The target is an archaeal AtuA-like ferredoxin-fold domain-containing protein.

Target sequence: MDNISIKLSELVHGRSGDKGDKINIALICHKRQWLPLLESVITPELLAKWFKGWSEGPFEVFPVCGVGAVNCLIHNVLQGGGTVSKRIDAQGKAVGQVLLGVEIAIDSKLAKRVGFDPSLL

Starting nanobody, numbered sequentially along the chain: QVQLQESGGGLVQPGGSLRLSCAASGRTGSVLRQGWFRQAPGKGREFVASINTVDGRTDYTDSVKGRFTISRDNAKNTMYLQMNNLKPEDTATYYCARKEGIGNRLGEEDFDHWGQGTQVTVSS

Predicted starting complex, target first:
Amino acid sequence: MDNISIKLSELVHGRSGDKGDKINIALICHKRQWLPLLESVITPELLAKWFKGWSEGPFEVFPVCGVGAVNCLIHNVLQGGGTVSKRIDAQGKAVGQVLLGVEIAIDSKLAKRVGFDPSLL
Amino acid sequence: QVQLQESGGGLVQPGGSLRLSCAASGRTGSVLRQGWFRQAPGKGREFVASINTVDGRTDYTDSVKGRFTISRDNAKNTMYLQMNNLKPEDTATYYCARKEGIGNRLGEEDFDHWGQGTQVTVSS
Repeated sequence: MDNISIKLSELVHGRSGDKGDKINIALICHKRQWLPLLESVITPELLAKWFKGWSEGPFEVFPVCGVGAVNCLIHNVLQGGGTVSKRIDAQGKAVGQVLLGVEIAIDSKLAKRVGFDPSLL
Repeated sequence: QVQLQESGGGLVQPGGSLRLSCAASGRTGSVLRQGWFRQAPGKGREFVASINTVDGRTDYTDSVKGRFTISRDNAKNTMYLQMNNLKPEDTATYYCARKEGIGNRLGEEDFDHWGQGTQVTVSS
């Protein structure tokens, strides 16, 4: 099985916010037909890895098919303890901005099926 | 699961240079940071250097600043540590590591995948 490594921003744009002890992240595909590819990548398991040390969960992912997006909800986020910042790091970046630059693996067969070609940028 | 393999270690005289390589193979998941740690005999594993995959920012422990340079070759899925002006206190087993989480901490417990290590010995 061949995987391709991409920056998340090649697939989506994103917004994040927080309410109480939760973080919400909306990841919106640049093209709606890419949603199945996004769903294959953005899982509760991936969220748990991303937020290790910030939250023990639960982690929820909700597809929004009409707009080609997933909404992510991270529960029970630690509030500013120690050296960990849940939404503003020392460089002032929001979670959504940080995540857009993360390298992720995608399935090349699924990418081809939905018409996602990372070589076209 | 990703597998990390270090190479390039060896015996070198003080003032010498070595270039360590870390080749990654297998399934790669999310990668936020790649880094180097080292462990001298009788000591814990300590941070040496890291590179942020998001913005290319590098971090170094104070004792290696100006002497060590971390870099990546994405096409080869390989990370490097160029070590110049080596000193006896740099003698250690060097490990490459990968971090999947988005936090800024660079402790041993914050990295998720580890290589098996390569020995660097600096001896007159």

All structures and binding outcomes here come from computation, and none from experiment.

Round 1. Is binding predicted to be better after G29V, or not?

Prediction: Not better; it is about level with the parent, the best design so far. In the binder's CDR1, G29 only grazes target strand residues E103, I104 and A105. Valine forms a backbone-to-backbone hydrogen bond with A105, but such a bond needs no particular side chain, and it brings no clear gain. The starting design remains the parent.

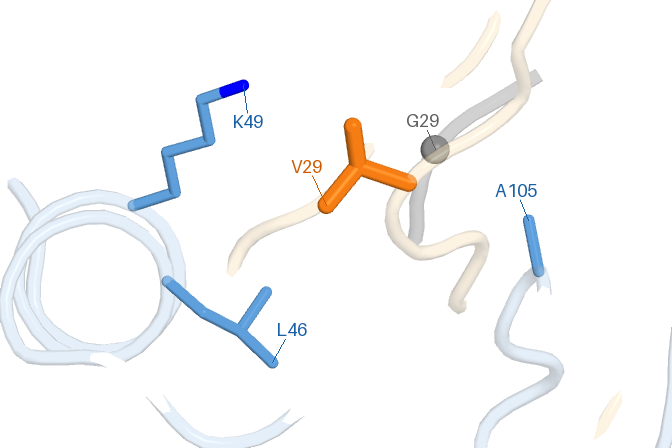
G29V near target L46, K49 and A105, with the old side chain gray, the new one orange and target residues blue. These views use one predicted model apiece and draw its polar contacts as dashes; the text goes by what most predictions agree on, which may be fewer bonds.

Round 2. Where does the variant with V31L and G103S land relative to the parent?

Prediction: Above it. In CDR1, L31 keeps valine's backbone hydrogen bond with target E103, and its longer side chain also packs against that residue. In CDR3, S103 just brushes target W54, as glycine did. Binder R27 also gains packing against target N3. The extra packing may help, but neither change can be credited alone. Both are carried forward.

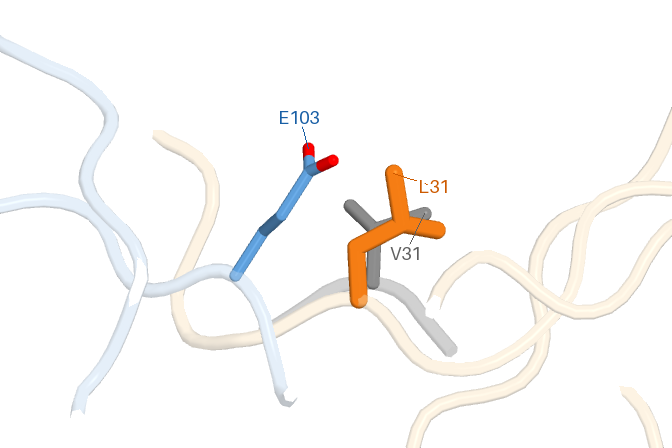
V31L beside target E103.

Round 3. If only variants with improved predicted binding are kept, does G101I qualify?

Prediction: It doesn't; binding drops sharply. Binder G101, in CDR3, lightly touches K49 and W50 on a target helix. With isoleucine, the binder cannot be placed on the target reliably, so there are no new contacts to inspect. A bulky, branched side chain may simply not fit here.

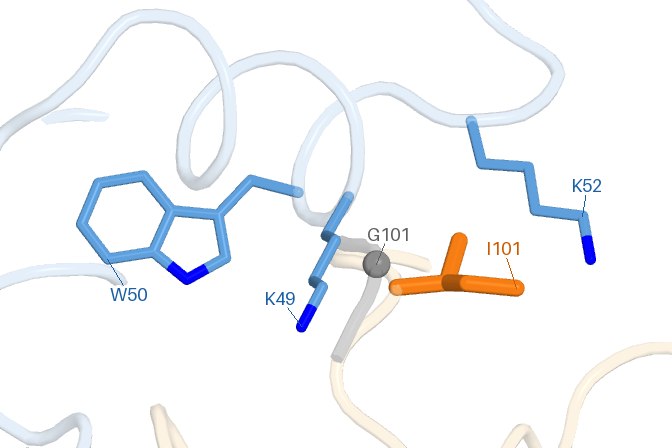
G101I with target K49, W50 and K52.

Round 4. Is the S30L version expected to be a better binder than the parent?

Prediction: No, it is a far poorer one. Serine at this CDR1 position hydrogen-bonds to target W50 and packs against it. The leucine variant yields no dependable model of the complex. Leucine is larger and has no hydroxyl, so crowding, loss of the hydrogen bond or both could be responsible.

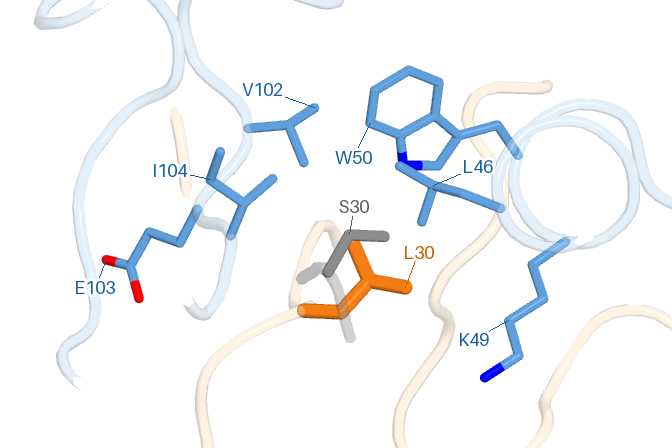
S30L among target L46, K49, W50, V102, E103 and I104.

Round 5. Does G101A improve modelled binding, or not?

Prediction: It does, by a large margin. Like glycine, binder A101 only skims target K49 and W50, and it adds a light touch on K52. Elsewhere, binder T53 gains hydrogen bonds to target K7 and G101, while binder R27 and S30 lose their packing on target N3 and W50, respectively.

The local contacts hardly explain so large a gain. One possibility is that a methyl group steadies CDR3 while fitting a space too tight for isoleucine. This variant becomes the parent.

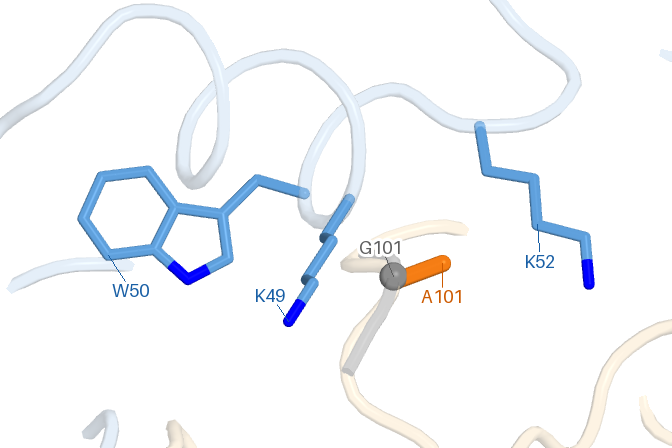
G101A with target K49, W50 and K52.

Round 6. Where does S30G stand against the parent?

Prediction: Far below it. Glycine gives up serine's hydrogen bond to target W50 and makes a backbone bond with target E103 instead. Binder G29 loses its backbone bond with target A105, and binder T53 loses its bonds to target K7 and G101. Since both a larger and a smaller residue fare badly, serine's small, hydrogen-bonding side chain probably helps position CDR1.

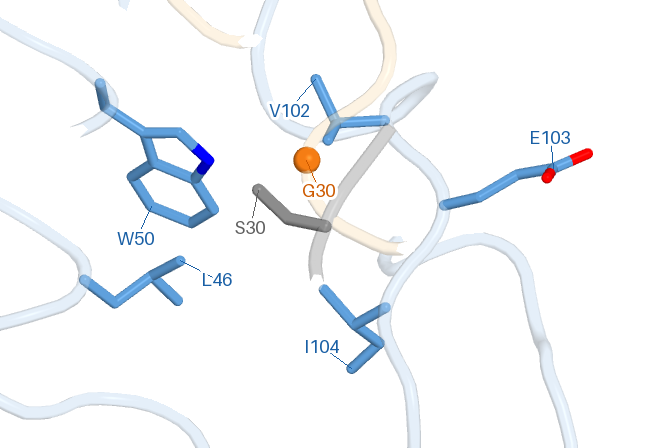
S30G among target L46, W50, V102, E103 and I104.

Round 7. Does L31N make the cut, if that takes a gain in predicted binding?

Prediction: It doesn't; binding goes down. Asparagine keeps leucine's backbone bond with target E103 and adds another hydrogen bond to it, and binder V54 gains packing on target V102. However, binder T53 loses its bonds to target K7 and G101, and binder I102 no longer packs on target V98. Position 31 seems to prefer a nonpolar side chain, perhaps because an amide must give up water to make its new bond.

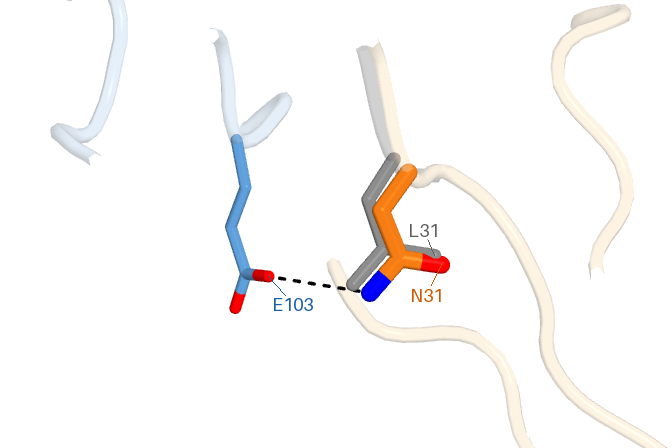
L31N beside target E103.

Round 8. Is the L32F version predicted to bind better than the parent?

Prediction: Yes, it is the better binder. L32, in CDR1, scarcely reaches target V98 and V102, whereas phenylalanine packs against both. Binder I102 also gains packing on target L99. The broad ring probably covers this hydrophobic patch, at the end of a target helix, more fully than leucine can. L32F is carried forward.

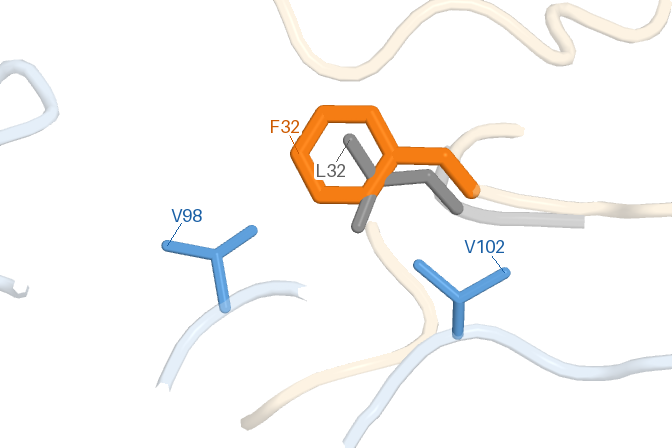
L32F with target V98 and V102.

Round 9. After T28N, is computed binding better, or not?

Prediction: Not better; it is essentially unchanged. T28, in CDR1, makes only glancing contact with target N3 and A105, and asparagine retains just the touch on A105. Exchanging small polar residues at the apparent rim of the interface seems to matter little. The parent keeps T28.

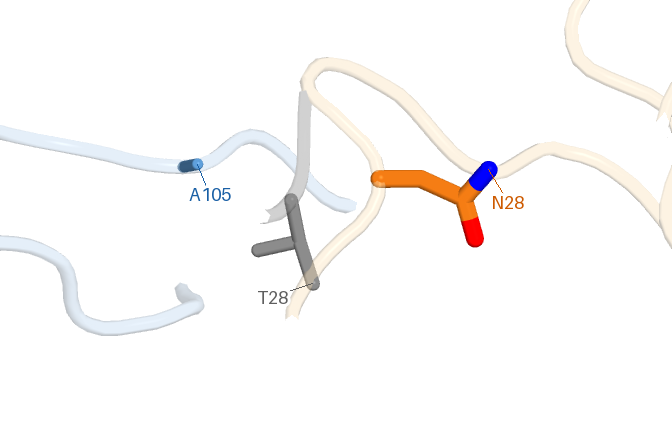
T28N near target A105.

Round 10. Where does the T53V variant land relative to the parent?

Prediction: On par. In CDR2, T53 packs on target E103 and hydrogen-bonds through its backbone to target K7, as well as to the backbone of target G101. Valine, similar in shape but without a hydroxyl, keeps only the packing. Binder V54 also loses its bond to target K7, while binder L31 and V54 gain packing on target E103 and V102, respectively.

Either the packing compensates or these bonds are worth little, which cautions against using them to explain earlier rounds. T53 stays.

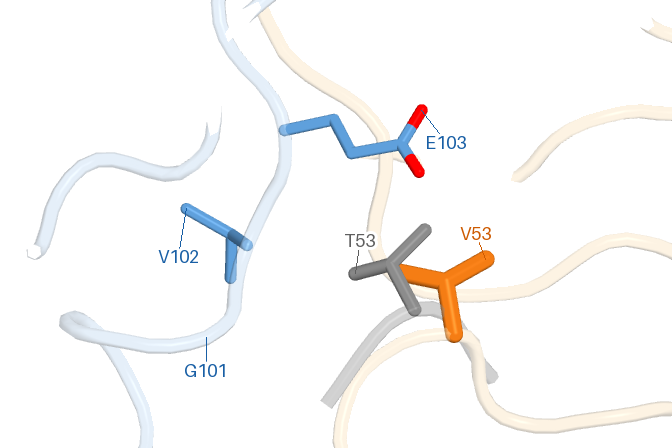
T53V with target G101, V102 and E103.

Round 11. With F32 now in the parent, does S30G qualify as a predicted improvement?

Prediction: It doesn't; binding falls steeply. The parent's S30 still hydrogen-bonds to target W50, and with glycine there is this time no trustworthy bound arrangement at all. The added packing from F32 apparently cannot make up for removing the serine.

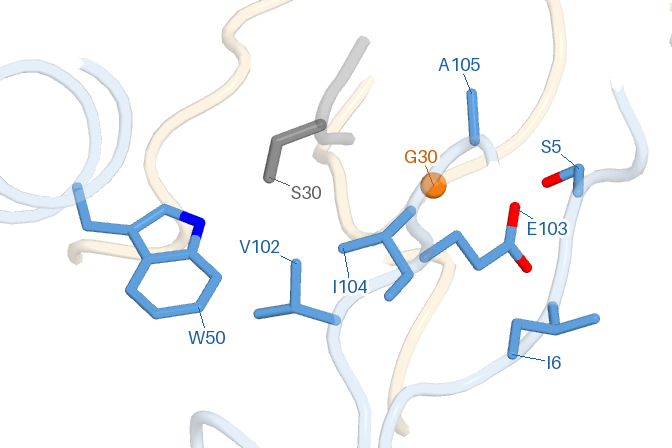
S30G laid onto the parent's pose, among target S5, I6, W50, V102, E103, I104 and A105.

Round 12. Is the N104V version a better binder than the parent in the model?

Prediction: No, it is much poorer. N104, in CDR3, has only faint contact with target loop residues D89 and A90, yet with valine the binder finds no convincing placement. Such slight contacts do not explain the loss. Asparagine may support the shape of CDR3 in a way that a branched, nonpolar residue cannot.

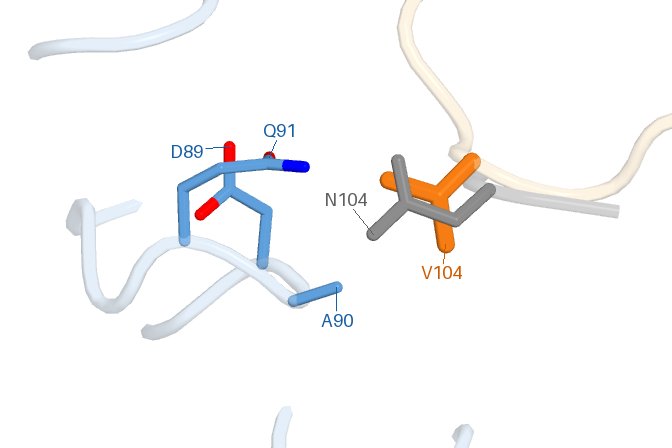
N104V laid onto the parent's pose, near target D89, A90 and Q91.

Round 13. Is binding expected to be better after S103K, or not?

Prediction: It is far worse. In the current parent, S103 of CDR3 packs against target W54. The lysine variant gives no reliable complex. Glycine and serine are both accommodated here, so lysine may be too long, and its positive charge may sit poorly near target K49 and K52.

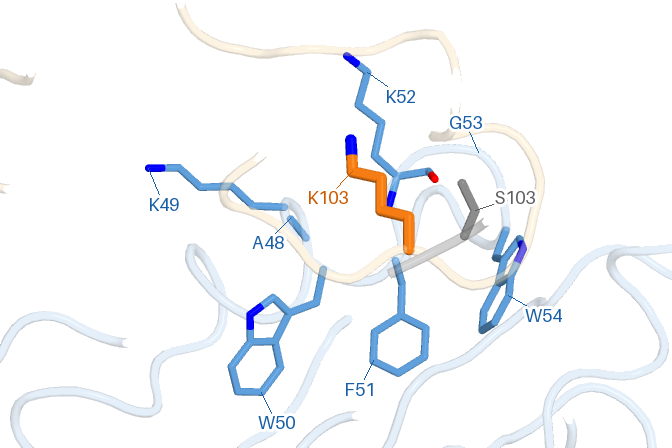
S103K laid onto the parent's pose, beside the target stretch from A48 to W54.

Round 14. How does V54Y compare with the parent?

Prediction: It lands far below. In CDR2, V54 packs on target V98 and G101 and makes a backbone hydrogen bond to target K7. Tyrosine retains only the V98 contact. Binder F32 loses its packing on target V102 and binder T53 its bonds to target K7 and G101, although binder I102 gains contact with target V95. The ring is probably too large for this spot and disturbs its neighbours.

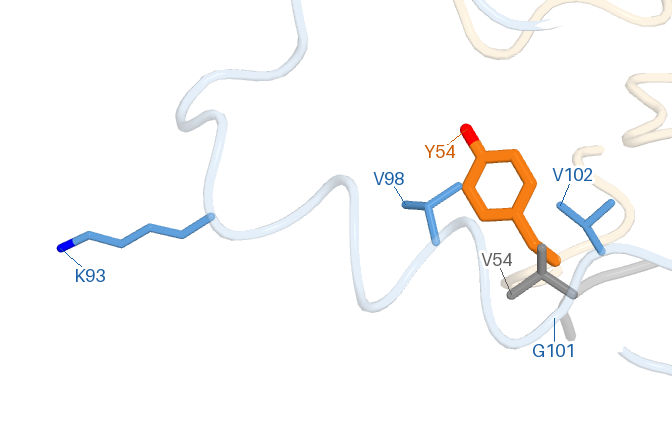
V54Y with target K93, V98, G101 and V102.

Round 15. If a variant must raise predicted binding to be kept, does N104G qualify?

Prediction: It doesn't; binding is greatly reduced. Asparagine only grazes target D89 and A90, but replacing it with glycine leaves the binder's position uncertain. Bulk alone therefore cannot explain the losses at binder position 104. Asparagine's amide may help organize CDR3, though the interface contacts do not show this.

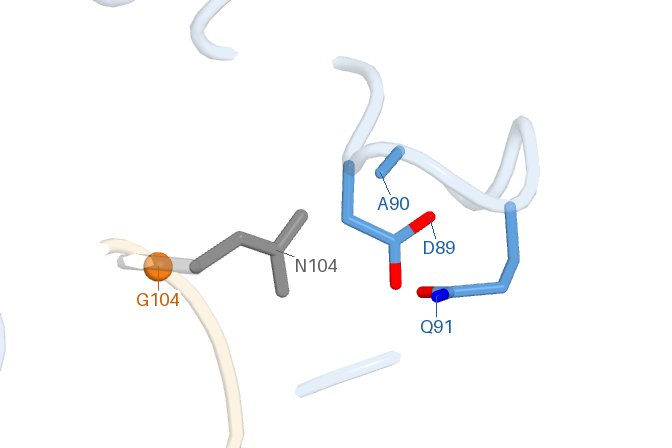
N104G laid onto the parent's pose, near target D89, A90 and Q91.

Round 16. Is the version with A101G and I102P predicted to be a better binder than the parent?

Prediction: No, it is a much poorer binder. In CDR3, glycine at 101 still brushes target K49 and W50 but loses alanine's touch on K52. Binder I102 makes a backbone bond with target W50 and packs on W50, F51, W54, V98 and L99. Proline, shorter and lacking a backbone NH, loses that bond and the packing on F51 and V98. New hydrogen bonds from binder E100 to target W50 and from binder R105 to target K52 do not make up the difference.

Poorer hydrophobic packing is a plausible cause, but A101G also reverses a large earlier gain, so proline's share is unknown.

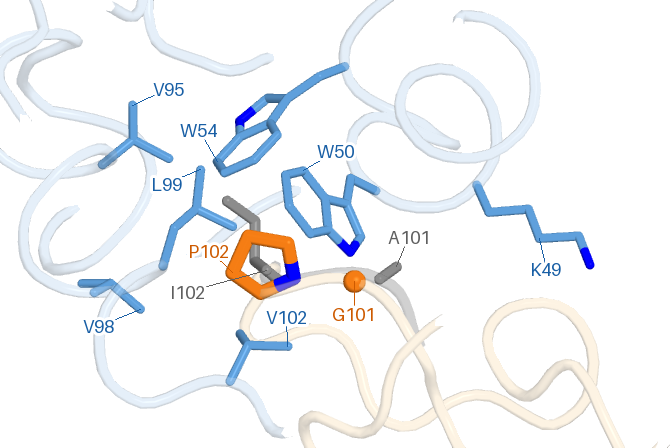
A101G and I102P with target K49, W50, W54, V95, V98, L99 and V102.

The best design overall comes from round 8 and carries V31L, L32F, G101A and G103S. Its interface is modelled with confidence, and it is predicted to bind far better than the starting design.

Final sequence: QVQLQESGGGLVQPGGSLRLSCAASGRTGSLFRQGWFRQAPGKGREFVASINTVDGRTDYTDSVKGRFTISRDNAKNTMYLQMNNLKPEDTATYYCARKEAISNRLGEEDFDHWGQGTQVTVSS

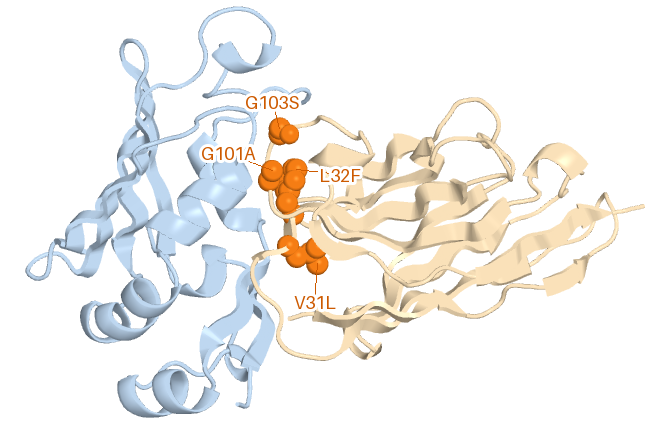
The whole final complex, with the target pale blue, the binder pale orange and side chains that differ from the start as orange spheres.

The predictions favor a binder that covers the target's hydrophobic patch with well-sized side chains. Binder I102 lies against target W50, F51, W54, V98 and L99, an aromatic F32 covers target V98 and V102, and a compact V54 meets target V98 and G101. Alongside, CDR1 pairs its backbone with the target strand at E103 and A105, with serine favored at binder position 30 for its bond to target W50 and a nonpolar residue at 31.

In CDR3, the predictions favor alanine at 101, a small residue at 103 and asparagine at 104, despite their modest contacts. Salt bridges join binder D55, E100 and D112 to target K93, K49 and K52, respectively, and binder framework residue R72 to target E103, although no round tests them directly.

Binder positions 28, 29 and 53 tolerate the substitutions tried without predicted gain. The changes to avoid are bulky residues at binder positions 54, 101 and 103, replacing S30 or N104, asparagine at 31, and the combination of A101G with I102P.